A binder for this site on PTS sugar transporter subunit IIB, from Bacillaceae, faces a mixed chemical problem. Methionine, leucine and proline offer greasy surfaces to cover, but among them lie serines, charged side chains and exposed backbone, polar groups that are costly to bury without a partner.

Target sequence: MRNILLVCAAGMSTSLLVQKMEKEAASMGHEGKIWAVSVDEINAHIDSADIVLVGPQIRYKLPKLKELGNEKGIPVEMINPSDYGMMNARNILEASFKILDGKGA

Starting minibinder, 91 residues: PSLEERFGALFRRAEGMTKREIVREIDRLVAEAEIDSEDGFVDEMKRIWHELMRAAGGDRDLELLAQDIVFEINDKLYAHLKRRQARAAAQ

Predicted starting complex, target first:
């Protein structure tokens, strides 16, 4: 079970990205929660996540978010801007799983 | 001209515009969009991405500006799609 937390700027398109990621994850046979929060909510959610994905609109926050993730042993990575902009949910999932697989290797 | 071509033209003249002027033009072009499905939205976002990246011409600073514009368009255009779908469902 792999829990994926997205931290994005507020916007309605983030919910579509999460829906598409959920659909792709189901088709790939992966289990776990996929959800999005604003940057202000991350502390309430990060302990439930196996990986944190940061929206490219808030890349300026990435260094501090990586520090938080490092303290908790949770990888924090920015979403590839082209995958985010074009809604390439499968690419985002595959990148996330590659990171998680490397963590366990 | 297509919607993505109109956003390309906006991007090419963005150097001479304030942020407020750019956002106003995005709002205007989004309001004119005739996208009625989530698949249509995704296809249009792909065309917009490729158009603005092409216009940036490999310049790193222009690519970052283009990305920021694409993300602004993404949020506004999706909200516009949802408003159109809600209006259609109410009829």
């Amino acid at each position: 079970m792999r829990n994926i937390l997205l931290v994005c700027a507020a916007g309605m398109s983030t919910s579509l990205l999460v829906q598409k990621m959920e659909k792709e994850a189901a088709s790939m046979g992966h289990e776990g929660k996929i959800w999005a929060v604003s940057v202000d909510e991350i502390n309430a959610h990060i302990d439930s996540a196996d990986i944190v994905l940061v929206g490219p609109q808030i890349r300026y926050k990435l260094p501090k978010l990586k520090e938080l993730g490092n303290e908790k042993g949770i990888p924090v990575e920015m979403i590839n801007p082209s995958d985010y902009g074009m809604m390439n949910a499968r690419n985002i999932l595959e990148a996330s799983f590659k990171i998680l697989d490397g963590k366990g290797a | 001209p297509s919607l993505e071509e109109r956003f390309g033209a906006l991007f090419r003249r963005a150097e001479g515009m304030t942020k407020r002027e750019i956002v106003r033009e995005i709002d205007r072009l989004v309001a004119e969009a005739e996208i009625d499905s989530e698949d249509g939205f995704v296809d249009e976002m792909k065309r917009i991405w490729h158009e603005l990246m092409r216009a940036a011409g490999g310049d790193r600073d222009l690519e970052l500006l283009a990305q920021d514009i694409v993300f602004e368009i993404n949020d506004k255009l999706y909200a516009h799609l949802k408003r159109r779908q809600a209006r259609a469902a109410a009829q």

The binder meets the target with helices 3 and 4. All structures and outcomes here are computed, not measured: effects on binding are predicted by evaluating modelled interfaces. Each candidate carries binder mutations made on the current lead, the best design so far, and is compared with it.

## Candidate 1: position 72

Does Glu72→Gln, in helix 4, leave binding intact?

Prediction: Yes, essentially untouched. Glu72 only grazes target Gln57, and glutamine finds no steady partner, suggesting that this charge matters little. Binder Gln67 gains a hydrogen bond to target Arg59, with no evident benefit. The starting design remains the lead.

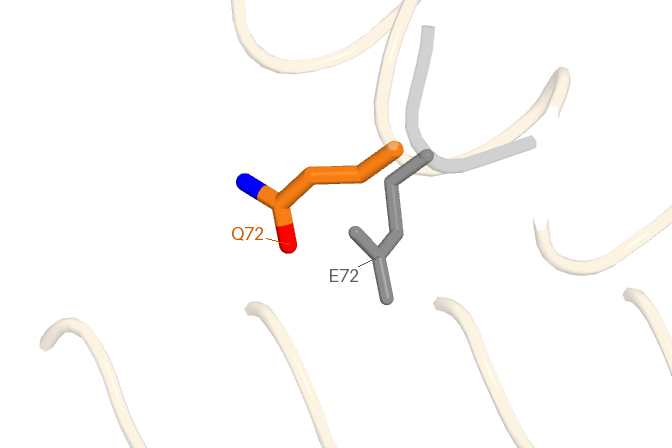
Glu72→Gln, with the old side chain gray and the new one orange; target residues, blue in close-ups, are too distant to appear here. Here and below, any dashes link polar atoms that lie close in one sampled model; the text follows the consensus of the predictions, so the two can differ.

## Candidate 2: positions 38 and 67

Is it correct to say that Glu38→Gln with Gln67→Glu outperforms the current lead?

Prediction: Correct; it binds better. Position 38, in helix 3, rests against target Leu16 either way. In helix 4, Glu67 keeps the contact with target Pro81 and adds a salt bridge to Arg59. That charge pairing is the likelier explanation, although neither mutation is tested alone. Both are carried forward.

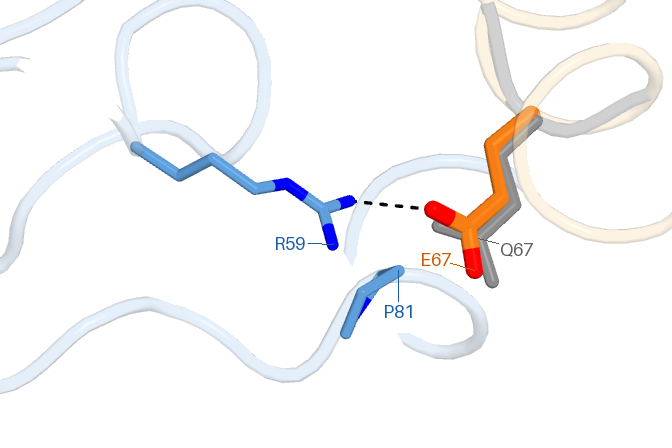
Gln67→Glu with target Arg59 and Pro81.

## Candidate 3: positions 45, 49 and 71

In which direction do Met45→Asn, Trp49→Lys and Phe71→Tyr push binding?

Prediction: Sharply downward, with no reliable bound arrangement. In the lead, Trp49 of helix 3 covers target Pro81, Ser82 and Met86, while Phe71 of helix 4 nestles among target Pro56, Gln57, Pro81, Tyr84 and Gly85. Met45 skims target Gly85 and Met86. All three replacements add polarity, which may suit this largely nonpolar patch poorly.

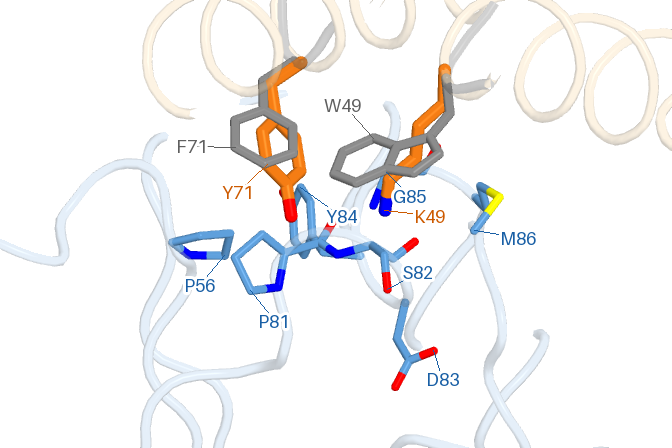
Phe71→Tyr and Trp49→Lys, overlaid on the lead's pose, with target Pro56 and Pro81 through Met86.

## Candidate 4: positions 49, 67 and 79

Do Trp49→Tyr, Glu67→Ala and Ala79→Ile leave binding intact?

Prediction: No, they impair it severely. The new contacts are uncertain, but alanine cannot keep the salt bridge to target Arg59, and tyrosine offers target Pro81 and Met86 a smaller ring. Isoleucine adds bulk where Ala79, in helix 4, just reaches target Met12. Their separate effects are unknown.

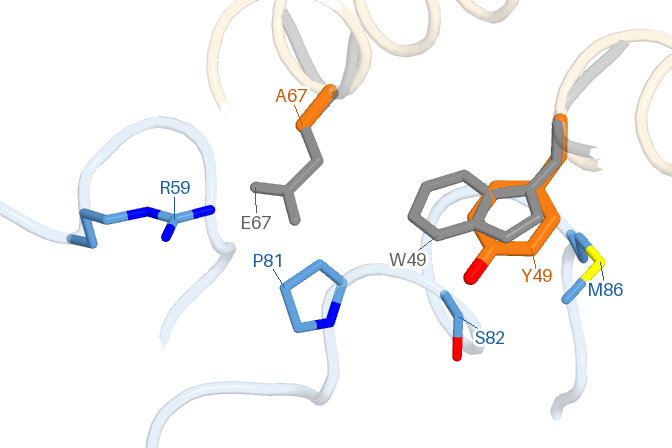
Trp49→Tyr and Glu67→Ala, overlaid on the lead's pose, with target Arg59, Pro81, Ser82 and Met86.

## Candidate 5: positions 45 and 71

Is it correct that Met45→Ile with Phe71→Arg outperforms the current lead?

Prediction: Incorrect; it binds far worse and cannot be placed with confidence. Met45 has little target contact to lose, whereas arginine brings a charge to the ring's seat among target Pro56, Pro81 and Tyr84. Burying that charge is plausibly costly, though branched Ile45 could also disturb helix 3.

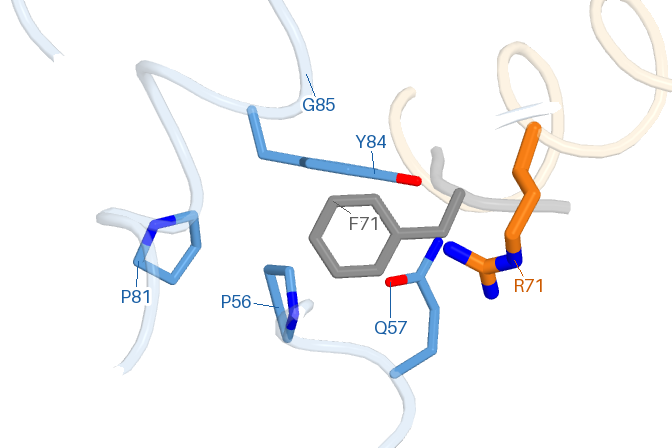
Phe71→Arg with target Pro56, Gln57, Pro81, Tyr84 and Gly85.

## Candidate 6: positions 49 and 78

In which direction do Trp49→Ile and Tyr78→Gln push binding?

Prediction: Steeply downward, leaving no dependable model of the complex. In the lead, Tyr78 of helix 4 lies across target Met12, Ser13 and Leu16, while Trp49 covers the patch around target Pro81. Removing both rings probably weakens packing in two places at once.

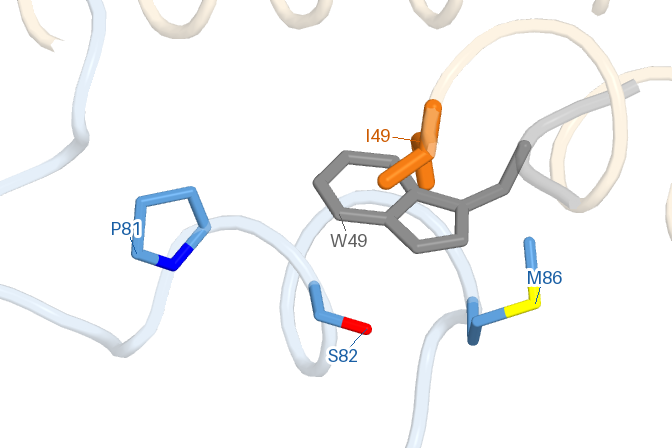
Trp49→Ile with target Pro81, Ser82 and Met86.

## Candidate 7: position 71

Does Phe71→Ile leave binding intact?

Prediction: No, it greatly impairs binding. Isoleucine still meets target Pro56 and Gln57 but loses Pro81, Tyr84 and Gly85, and binder His50 parts from target Met86. This mutation comes alone, so the loss traces to position 71. Hydrophobicity seems insufficient without the reach and flat face of the ring.

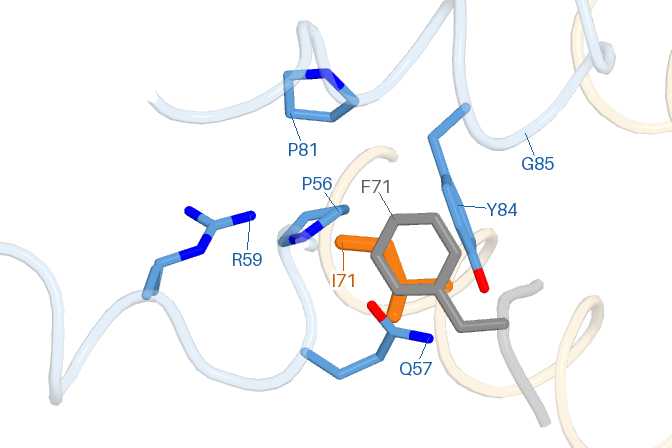
Phe71→Ile with target Pro56, Gln57, Arg59, Pro81, Tyr84 and Gly85.

## Candidate 8: positions 60 and 67

Is it correct that Arg60→Lys with Glu67→Asp binds better than the current lead?

Prediction: Incorrect; it underperforms badly, and its placement is unresolved. Binder Arg60, in helix 4, sits near target Arg59, and lysine retains that like charge. Aspartate stays negative but is one carbon shorter than glutamate, which may strain the salt bridge to the same arginine.

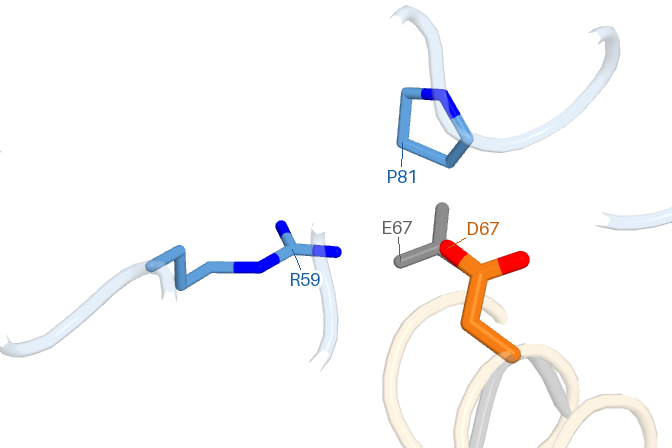
Glu67→Asp, overlaid on the lead's pose, with target Arg59 and Pro81.

## Candidate 9: positions 67 and 70

In which direction do Glu67→Asp and Val70→Ile push binding?

Prediction: Far downward, again without a trustworthy pose. Val70, in helix 4, lightly brushes target Gly85, where isoleucine might crowd the backbone. A second loss involving Asp67 strengthens the suspicion that reach toward target Arg59 and Pro81 matters, although neither candidate isolates it.

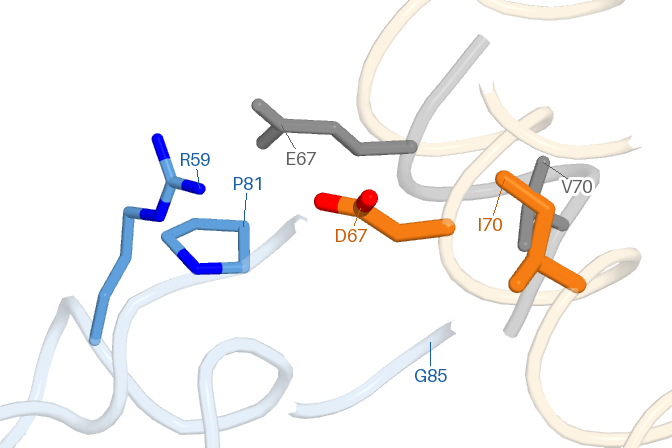
Glu67→Asp and Val70→Ile with target Arg59, Pro81 and Gly85.

## Candidate 10: positions 42, 71 and 75

Do Val42→Ile, Phe71→His and Asp75→Tyr leave binding intact?

Prediction: No, binding suffers greatly, and no convincing complex emerges. Histidine gives position 71 a smaller, more polar ring. Bulky tyrosine replaces the helix 4 aspartate that hydrogen-bonds to target Ser13, and isoleucine enlarges a helix 3 residue resting on target Met87. Any of these could contribute.

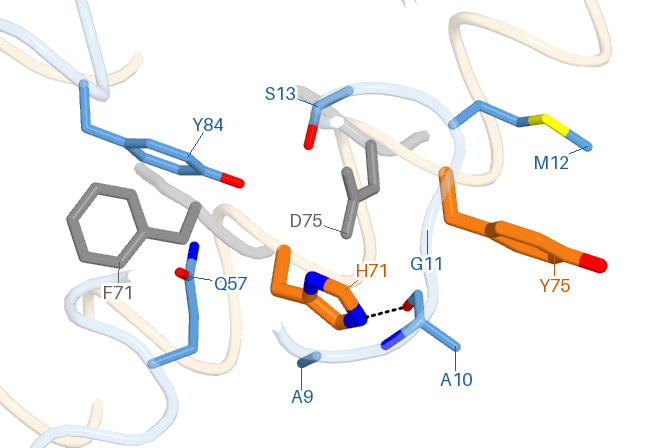
Phe71→His and Asp75→Tyr with target Ala9 through Ser13, Gln57 and Tyr84.

## Candidate 11: position 74

Is it correct that Asn74→Arg, in helix 4, outperforms the current lead?

Prediction: Correct, by a wide margin. Asparagine hydrogen-bonds to target Ser13 and the Gly85 backbone. Arginine bonds to target Ser13 and Tyr84, including the Tyr84 backbone, and lies against both residues and Met87. Its longer chain apparently joins hydrogen bonding with packing across two stretches of the target. Meanwhile, binder Val42 trades target Met87 for Lys20. Arg74 is carried forward.

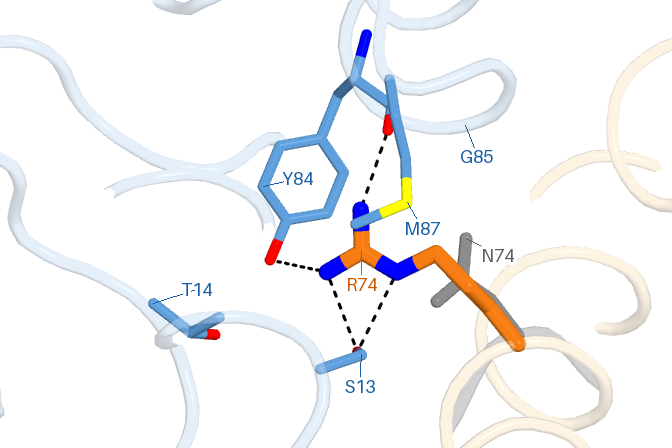
Asn74→Arg with target Ser13, Thr14, Tyr84, Gly85 and Met87.

## Candidate 12: positions 49 and 74

In which direction do Trp49→Val and Arg74→Trp push binding?

Prediction: Strongly downward, with the bound geometry in doubt. Valine is probably too small to span target Pro81, Ser82 and Met86. At position 74, rigid tryptophan is unlikely to reproduce arginine's hydrogen bonds to target Ser13 and Tyr84.

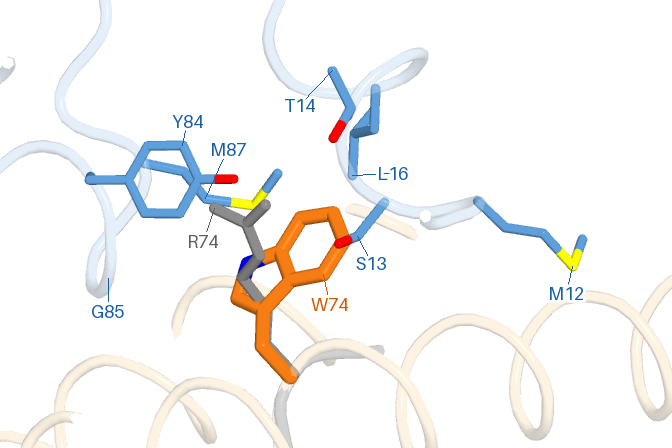
Arg74→Trp, overlaid on the lead's pose, with target residues including Ser13, Tyr84 and Met87.

## Candidate 13: positions 45, 74 and 79

Do Met45→Leu, Arg74→Gln and Ala79→Val leave binding intact?

Prediction: Yes, and they improve it. Gln74 gives up arginine's side-chain contacts with target Tyr84 but keeps Ser13 and Met87, and bonds to the backbone of both Tyr84 and Gly85. Val79 settles against target Met12, which alanine hardly reaches, while Leu45 stays at the fringe of the interface.

Elsewhere, binder Trp49 gains target Gly85, binder Asp75 gains target Gly11 and a hydrogen bond to the Met12 backbone, and binder Val42 loses target Lys20. The fit appears closer overall, but no single mutation can claim the gain. All three are carried forward.

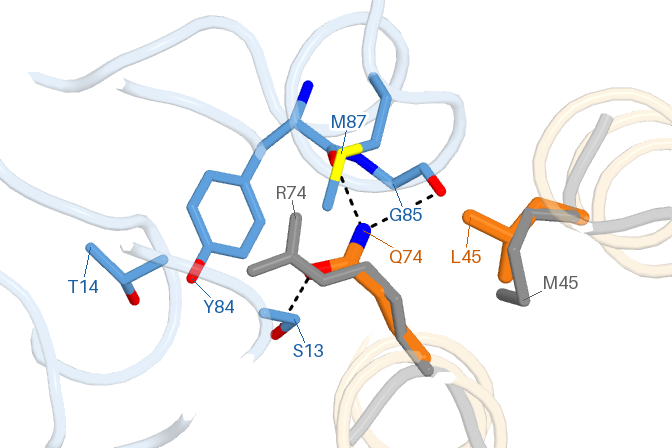
Arg74→Gln and Met45→Leu with target Ser13, Thr14, Tyr84, Gly85 and Met87.

## Candidate 14: positions 38 and 49

Is it correct that Gln38→Met with Trp49→Phe outperforms the current lead?

Prediction: Incorrect; it falls far short. Met38 preserves the contact with target Leu16. Phe49 holds target Ser82 and Met86 but loses Pro81 and Gly85, making the smaller ring the likelier cause. Binder Phe41 also loses target Met87, and binder Asp75 loses its newly gained contacts.

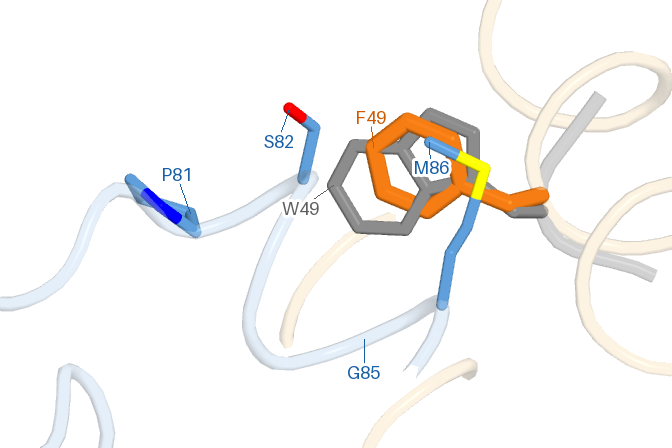
Trp49→Phe with target Pro81, Ser82, Gly85 and Met86.

## Candidate 15: positions 50 and 67

In which direction do His50→Gln and Glu67→Lys push binding?

Prediction: Sharply downward, with no credible docking arrangement. Lysine puts a positive charge where glutamate pairs with target Arg59, presumably turning attraction into repulsion. Removing the His50 ring, which leans from helix 3 onto target Met86, may add to the cost.

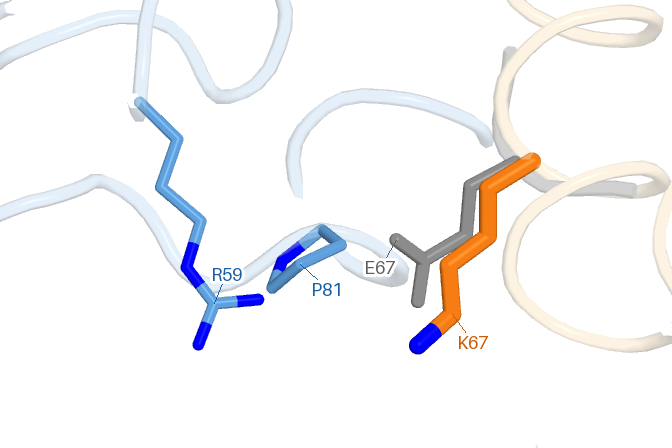
Glu67→Lys with target Arg59 and Pro81.

## Candidate 16: positions 49, 64 and 78

Do Trp49→His, Leu64→Asp and Tyr78→Ile leave binding intact?

Prediction: No, they weaken it drastically, and the new contacts cannot be assigned. Smaller side chains at 49 and 78 probably cover less of the patches around target Pro81 and Met12. Leu64, in helix 4, only skirts target Arg59, and any attraction from an aspartate there fails to compensate.

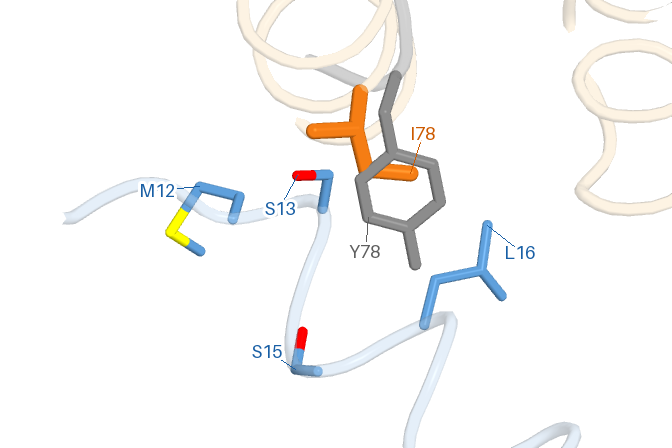
Tyr78→Ile with target Met12, Ser13, Ser15 and Leu16.

## Candidate 17: positions 70 and 71

Is it correct that Val70→Phe with Phe71→Leu outperforms the current lead?

Prediction: Incorrect; it binds much worse. Leu71 keeps target Gln57 and Tyr84 but loses Pro56, Pro81 and Gly85. Phe70, like valine, meets only target Gly85, so a ring next door seems no substitute. Binder Trp49, His50 and Asp75 also lose target Gly85, Met86 and Gly11, respectively.

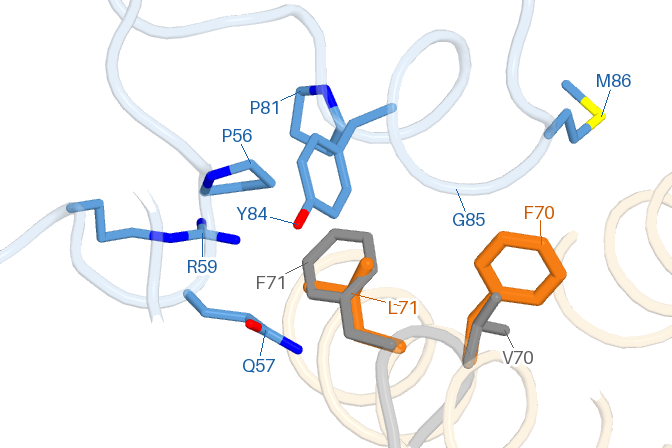
Phe71→Leu and Val70→Phe with target residues including Pro56, Gln57, Pro81, Tyr84 and Gly85.

## What this target wants

The best design is candidate 13, predicted to bind far better than the start, with a confidently modelled interface. It carries Glu38→Gln, Met45→Leu, Gln67→Glu, Asn74→Gln and Ala79→Val.

Final sequence: PSLEERFGALFRRAEGMTKREIVREIDRLVAEAEIDSQDGFVDELKRIWHELMRAAGGDRDLELLAEDIVFEIQDKLYVHLKRRQARAAAQ

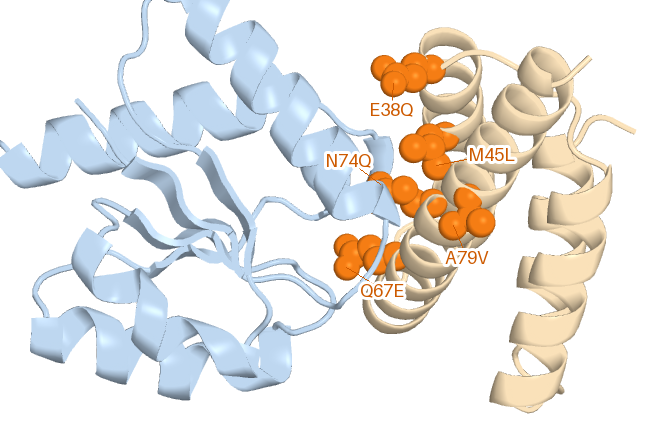
The final complex, with the target pale blue, the binder pale orange and side chains that differ from the start as orange spheres.

The predictions favor large aromatic side chains on the binder: Phe71 among target Pro56, Pro81 and Tyr84, Trp49 across target Pro81 and Met86, and Tyr78 over target Met12 and Leu16. The evidence is firmest for Phe71, since the others are only replaced alongside further mutations. Around them, binder Gln38 and Phe41 cover target Leu16, binder Lys46 and His50 meet target Met86, and binder Val79 meets target Met12.

They also favor polar side chains of suitable reach. Binder Glu67 pairs with target Arg59, glutamine or arginine at 74 links target Ser13 to the Tyr84 backbone, and binder Asp75 bonds to target Ser13 and the adjoining backbone. They argue against shrinking the aromatic side chains or making them more polar, shortening the acid at 67 or reversing its charge, and placing bulky rings at 74 or 75.